# Nanobody variants against sarcolemmal membrane-associated protein

The target was sarcolemmal membrane-associated protein.

Target sequence: MPSALAAFSCRPNSHPFQERHVYLDEPVKIGRSVARCRPAQNNATFDCKVLSRNHALVWFDHKTGKFYLQDTKSSNGTFINSQRLSRGSEESPPCEVLSGDFIQFGVDVTENTRKVTHGCVVSTIKLFLPDGMEARRRSE

Starting nanobody, numbered sequentially along the chain: EVQLVESGGGLVQPGRSLTLSCAASGFTFSGNLSGWYRQAPGKQRELVAAIFGTGTRYADSVKGRFTISRDNAKNSIYLQMNSLRPEDTALYYCAAYVFELDGTYWGQGTQVTVSS

Modelled complex:
């Protein structure tokens, strides 16, 4: 059976990253790269200092047919459409994410000169069901 | 204007091979999600194969027999169909989700009929 797919596209003002095509056969960890887990087109590992190693989890629930994002005790937060999912270092409940949502991992760090020193990941996520069709978008 | 044009369908005997082609204009397959779908009369449309970046996915019913590929220079995708069976008979569609245009686009379809 084909897997559900999450595509992460880099938004303007994001820490730069190459587009990701992540198949959701199982829940996928989102986090900062480490030696044993490097960024690749098929994972949600980012070279971004403001992310926690275990930052968030994304999955497709076959029972409900919905996609979920959950902050897994990240220091700097996870955001859906600018709404923070949990307080720092607290796990969020599973939150439904819809195709076309803006997802942010971490926050920008700026110096007193107003220059962003360490940018966060800001992505448009596109979600595709196992049948290849795009999942539901938010209502206007 | 986005266009997807399929070709290569036809009538073939079981066990034979056929190659479908889909040429795109108005966007490039490189960087977008694309694939082949099929619909037999009275049945729901189903995904046959998809390609996105270097990743490919196949319906269980066609694994090992069908291969999707992309030629970026010709801006085309292909479906190589080997060991065809009567149950592969369907109207085959090329489709792509185009990120820049934020939409899914479909070709007209090409008929594949596998009959002894």
């Amino acid at each position: 059976m084909p897997s559900a797919l999450a595509a992460f596209s880099c938004r303007p003002n994001s820490h730069p990253f190459q587009e990701r095509h992540v198949y959701l056969d199982e829940p996928v960890k989102i986090g900062r790269s480490v030696a044993r887990c490097r960024p690749a087109q098929n994972n949600a590992t980012f070279d971004c200092k403001v992310l926690s190693r275990n930052h968030a989890l994304v999955w497709f629930d076959h029972k409900t047919g919905k996609f979920y994002l959950q902050d897994t005790k990240s220091s700097n937060g996870t955001f859906i459409n600018s709404q923070r999912l949990s307080r720092g270092s607290e796990e969020s409940p599973p939150c439904e994410v819809l195709s076309g949502d803006f997802i942010q991992f971490g926050v920008d760090v700026t110096e007193n000169t107003r220059k962003v020193t360490h940018g966060c990941v800001v992505s448009t996520i596109k979600l595709f069901l196992p049948d290849g069709m795009e999942a539901r978008r938010r209502s206007e | 204007e986005v266009q997807l044009v399929e070709s290569g369908g036809g009538l073939v005997q079981p066990g034979r091979s056929l190659t479908l082609s889909c040429a795109a204009s108005g966007f490039t397959f490189s960087g977008n999600l694309s694939g082949w779908y099929r619909q037999a009369p009275g049945k729901q449309r189903e995904l046959v194969a998809a390609i996105f970046g270097t990743g490919t996915r196949y319906a269980d019913s066609v694994k090992g027999r069908f291969t999707i590929s992309r030629d970026n220079a010709k801006n085309s995708i292909y479906l190589q169909m080997n060991s065809l069976r009567p149950e592969d008979t369907a109207l085959y569609y090329c489709a792509a989700y185009v990120f820049e245009l934020d939409g899914t686009y479909w070709g007209q379809g090409t008929q594949v009929t596998v009959s002894s």

All structures were computer models, and all effects on binding were predicted from them rather than measured.

## G55L

Binder G55, in CDR2, made only glancing contact with target Y23. Compared with the starting design, the G55L variant was predicted to bind more weakly. No reliable pose emerged to explain why, and the starting design was retained.

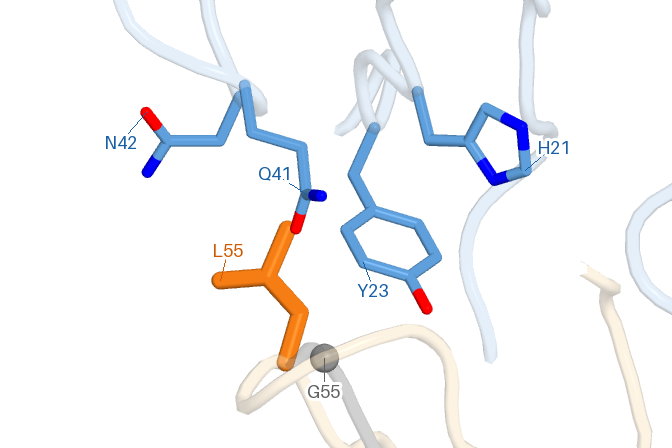
G55L is shown with the old residue in gray, the new one in orange, and target H21, Y23, Q41 and N42 in blue. Here and below, any dashes link polar atoms that lie close in one sampled model; the description keeps to bonds found in a majority of the models.

## L33P

Binder L33, in CDR1, rested against target L5 and F128. Our calculations indicated that L33P strongly disfavored complex formation. The new contacts were uncertain, but proline may have covered this hydrophobic patch poorly or distorted the backbone.

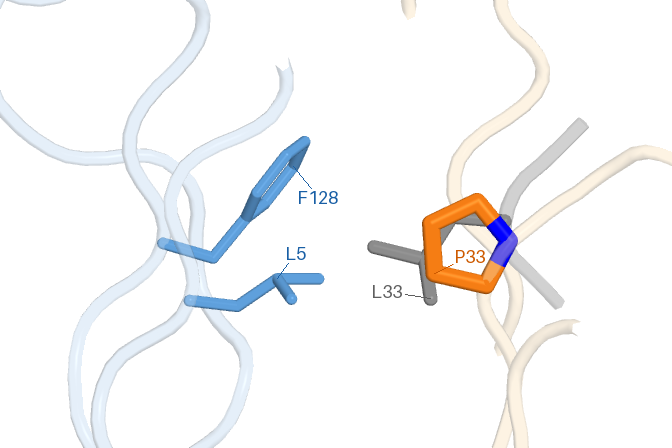
L33P is shown with target L5 and F128.

## Y97E

Binder Y97, in CDR3, hydrogen-bonded to target K126 and R137 and lay against F128. The Y97E variant was expected to bind much worse. It could not be placed reliably; any attraction to the two basic residues presumably failed to make up for the lost ring.

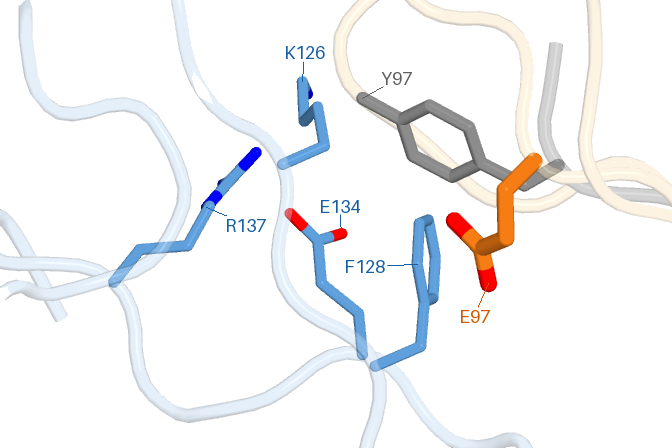
Y97E is shown with target K126, F128, E134 and R137.

## G55D

Binder G55, which only grazed target Y23, was changed to aspartate. Against the starting design, the G55D variant was predicted to bind more tightly, and it became the best design so far. D55 packed against target Y23, while binder Y97 lost its hydrogen bond to target R137. Since leucine had fared worse, a short polar side chain may have suited this site better than hydrophobic bulk.

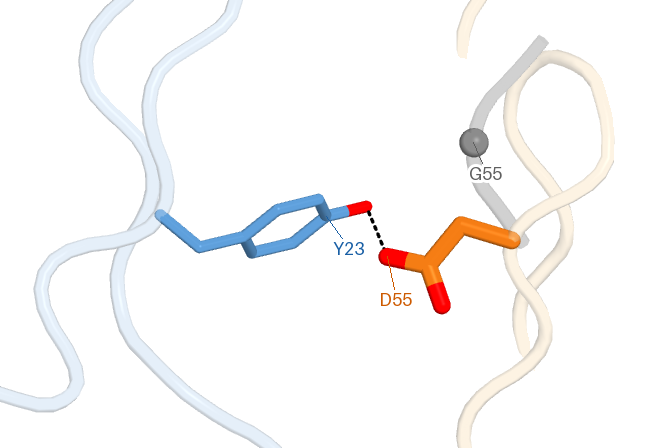
G55D is shown with target Y23.

## Y97V

In the G55D background, binder Y97 still hydrogen-bonded to target K126 and contacted F128. Calculations indicated that Y97V made complex formation far less favorable. The pose was uncertain, although valine was plausibly too short to replace the ring against F128.

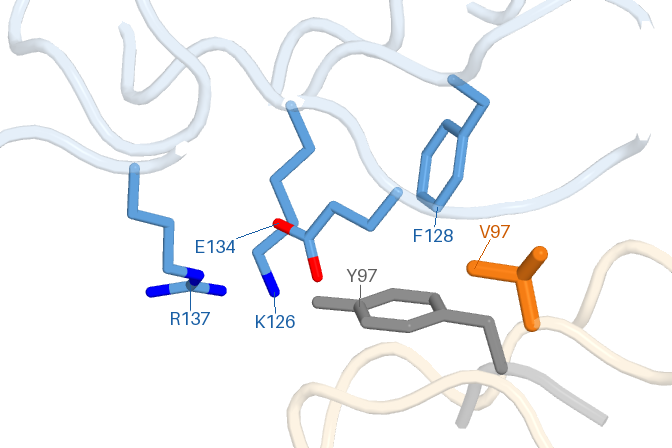
Y97V is shown with target K126, F128, E134 and R137.

## D102W

Binder D102, in CDR3, formed salt bridges with target K126 and R137, close to the like-charged E134. The D102W variant was expected to bind much worse than the best design so far. No dependable pose resulted, and the likely cost was exchanging a paired charge for a bulky neutral ring.

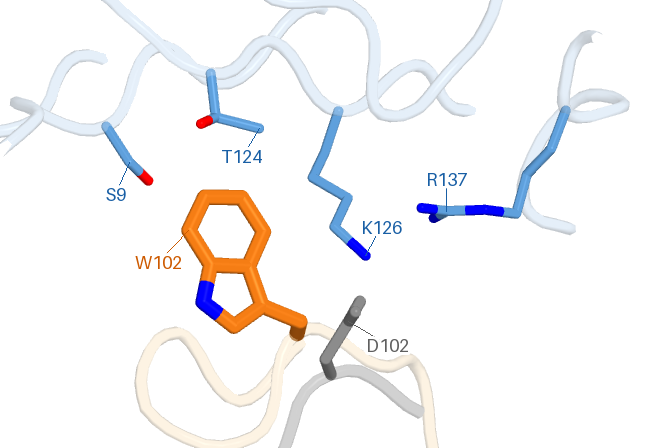
D102W is shown with target S9, T124, K126 and R137.

## Y97S

This mutation put serine in place of binder Y97, which contacted target K126 and F128. Relative to the best design so far, predicted binding was far weaker. The contacts remained unresolved, but a hydroxyl on a short side chain appeared to be no substitute for the ring.

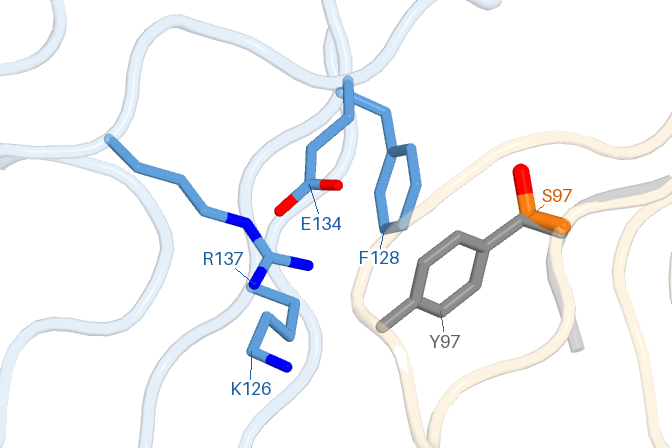
Y97S is overlaid on the earlier design's pose, with target K126, F128, E134 and R137.

## F99I

Binder F99, in CDR3, lay against target A7. Our calculations indicated that F99I strongly disfavored the complex. No trustworthy pose was obtained. Because isoleucine is also hydrophobic, the size or flat shape of phenylalanine probably mattered.

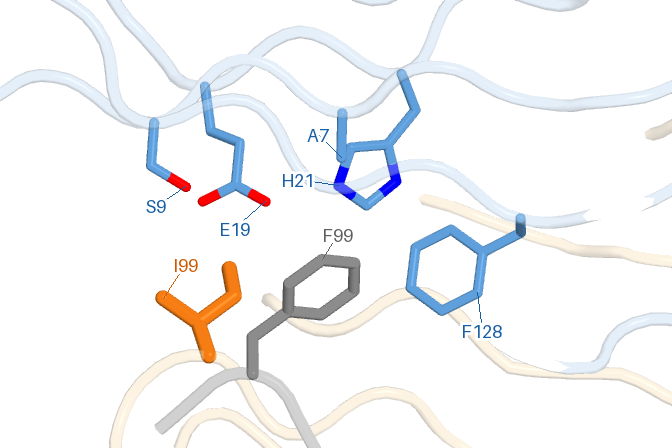
F99I is shown with target A7, S9, E19, H21 and F128.

## Y97W

Binder Y97, in contact with target K126 and F128, was enlarged to tryptophan. The Y97W variant was expected to bind much worse. Its placement was uncertain, but aromatic character alone seemed insufficient, perhaps because the larger ring system did not fit.

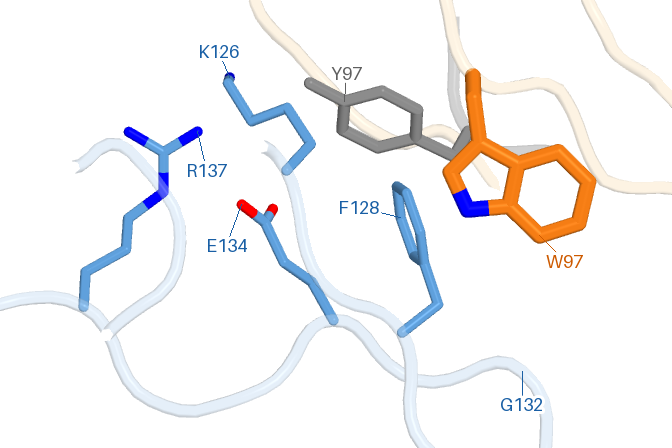
Y97W is shown with target K126, F128, G132, E134 and R137.

## L33E

Glutamate replaced binder L33, which covered target L5 and F128. Compared with the best design so far, the L33E variant had far weaker computed binding. Modelling gave no reliable arrangement, though burying a charge against two nonpolar side chains would likely be costly.

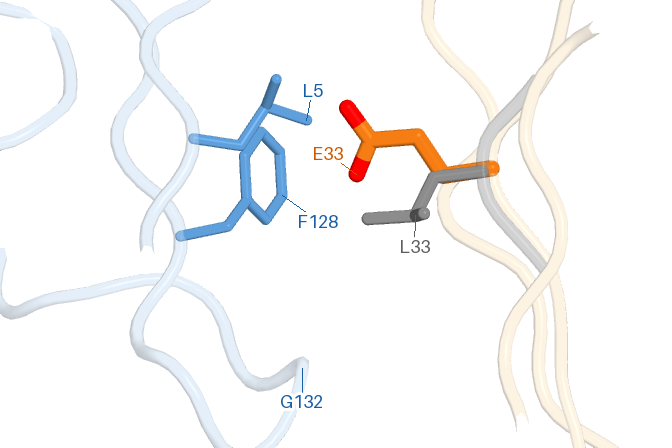
L33E is overlaid on the earlier design's pose, with target L5, F128 and G132.

## F52Y

Binder F52, in CDR2, sat against target L5 and H21. Calculations indicated that F52Y strongly disfavored complex formation. Y52 contacted and hydrogen-bonded to target H21 and Q41 but no longer touched L5. Binder F99 gained contact with target H21, and binder Y37 lost its hydrogen bond to the target G132 backbone. Accommodating the added hydroxyl may have cost more than the new bonds returned.

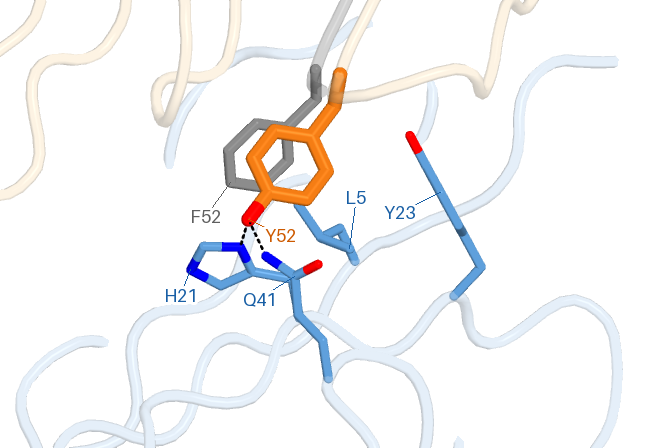
F52Y is shown with target L5, H21, Y23 and Q41.

## Y97F

This mutation removed the hydroxyl of binder Y97, which hydrogen-bonded to target K126, and kept the ring that met F128. The Y97F variant was expected to bind much better, and the mutation was carried forward with G55D. F97 packed against target K126, F128 and E134. Given the results for glutamate, valine, serine and tryptophan, the site appeared to prefer a single nonpolar ring. The hydroxyl may have cost more to desolvate than its hydrogen bond repaid.

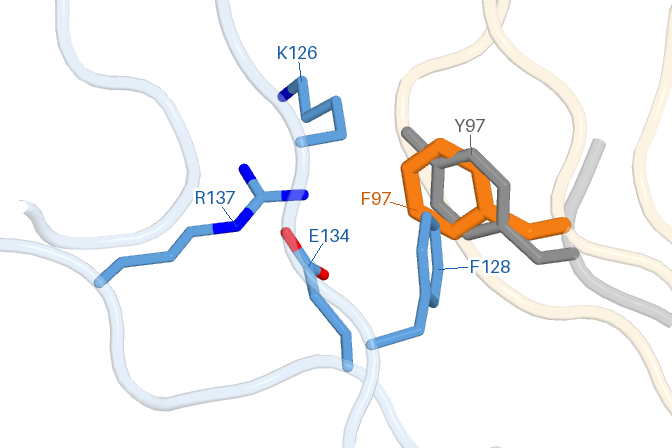
Y97F is shown with target K126, F128, E134 and R137.

## D55N

Binder D55, which rested on target Y23, was changed to its neutral amide. Against the best design so far, the D55N variant was predicted to bind far more weakly. N55 kept the Y23 contact and added a hydrogen bond to it. Binder L33 lost contact with target L5, and the hydrogen bond from binder Y37 moved from the target backbone at G132 to D131. These changes or the missing charge could have been responsible, although D55 had formed no salt bridge.

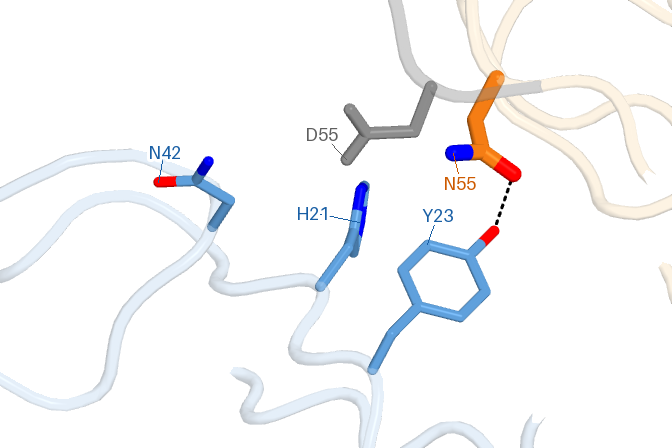
D55N is shown with target H21, Y23 and N42.

## D102S

Serine replaced binder D102, the salt-bridge partner of target K126 and R137. Our calculations indicated that D102S strongly disfavored the complex. The pose was unresolved, but poor results with both a small and a large neutral residue suggested that the charge was important.

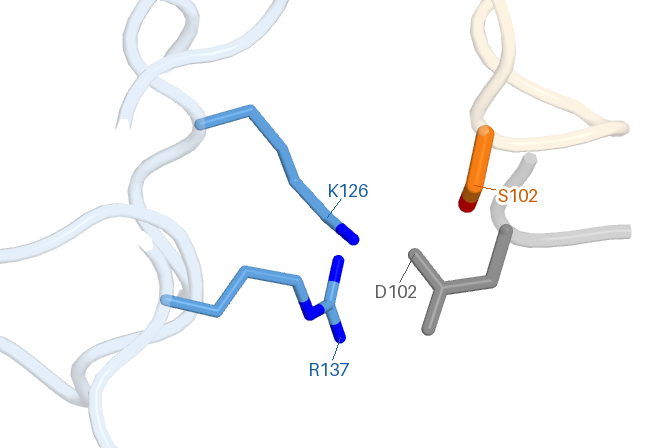
D102S is shown with target K126 and R137.

## F99Y

Binder F99 contacted target A7 and K126 in the best design so far. The F99Y variant was expected to bind much worse. It could not be positioned with confidence; the hydroxyl may have been crowded or buried without a partner.

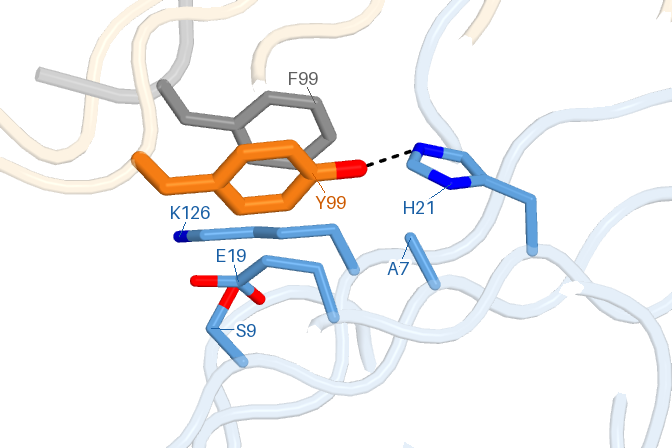
F99Y is shown with target A7, S9, E19, H21 and K126.

## F52T

Binder F52, against target L5 and H21, was shortened to threonine. Compared with the best design so far, the F52T variant was predicted to bind more tightly, and the mutation was kept. T52 hydrogen-bonded to target H21 and packed against H21 and Y23, leaving L5. Binder L33 gained contact with target H21, and binder F99 with target E19 and H21. Binder R57 lost its hydrogen bond to target S3, and binder F97 its contact with target E134.

Tyrosine at binder position 52 had also bonded to target H21, so that bond alone did not explain the gain. The smaller threonine may have let neighboring residues settle closer to the target.

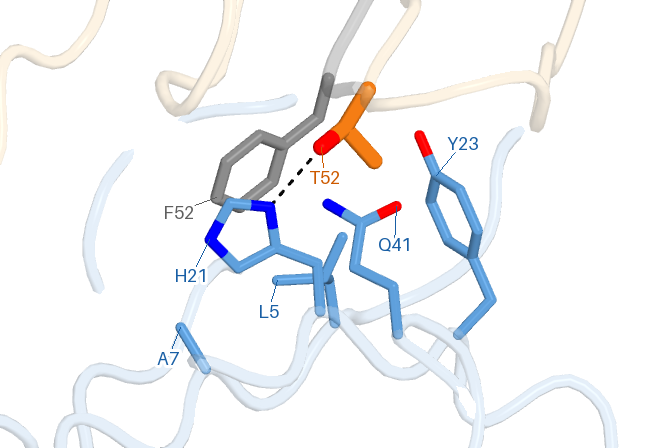
F52T is shown with target L5, A7, H21, Y23 and Q41.

## R57H

Binder R57, in CDR2, lay along target Y23 and formed a salt bridge with D25. Calculations indicated that R57H made complex formation far less favorable, so arginine was retained. H57 still touched target Y23 and hydrogen-bonded to S3, but the salt bridge disappeared and the pose shifted.

In the binder framework, L47 lost contact with target P2 and D131. Binder Y37 traded its hydrogen bond to the target G132 backbone for packing against D131 and G132, and binder R45 bonded to the target D131 backbone. The long, charged arginine had probably helped hold the nanobody's orientation.

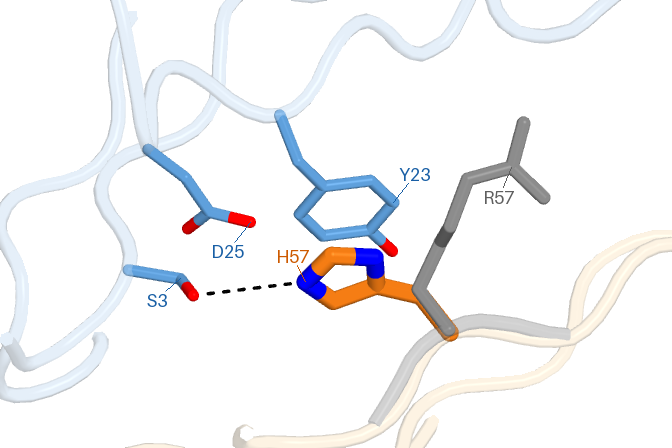
R57H is shown with target S3, Y23 and D25, with the old binder overlaid on the new pose.

## Final design

The best design overall carried F52T, G55D and Y97F. It was predicted to bind far better than the starting nanobody, and its interface was modelled with confidence.

Final sequence: EVQLVESGGGLVQPGRSLTLSCAASGFTFSGNLSGWYRQAPGKQRELVAAITGTDTRYADSVKGRFTISRDNAKNSIYLQMNSLRPEDTALYYCAAFVFELDGTYWGQGTQVTVSS

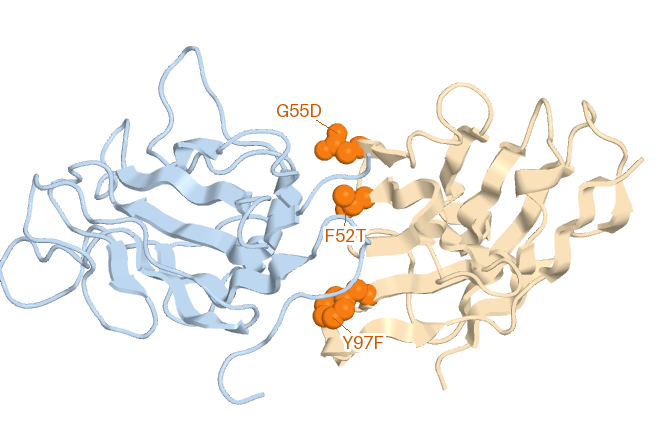
The final complex is shown with the target in pale blue, the binder in pale orange and the side chains that differ from the start as orange spheres.

In CDR3, the predictions favored phenylalanine at binder position 97, against target F128, and at 99, against target A7, E19, H21 and K126. They also favored aspartate at 102, paired with target K126 and R137. In CDR1, they favored hydrophobic L33 over target L5, H21 and F128. In CDR2, they preferred small, polar T52 at target H21, D55 against target Y23, and long, basic R57 reaching target D25. Binder framework residues Y37, L47, D60 and W106 completed the interface but were not varied.

The predictions argued against proline or glutamate at binder position 33, against tyrosine at 52, 97 or 99, and against neutral replacements for D55, R57 or D102. They also disfavored removing either CDR3 phenyl ring or enlarging the one at 97. Extra hydrogen bonds brought no predicted benefit when they came with the loss of a salt bridge or the displacement of a framework contact.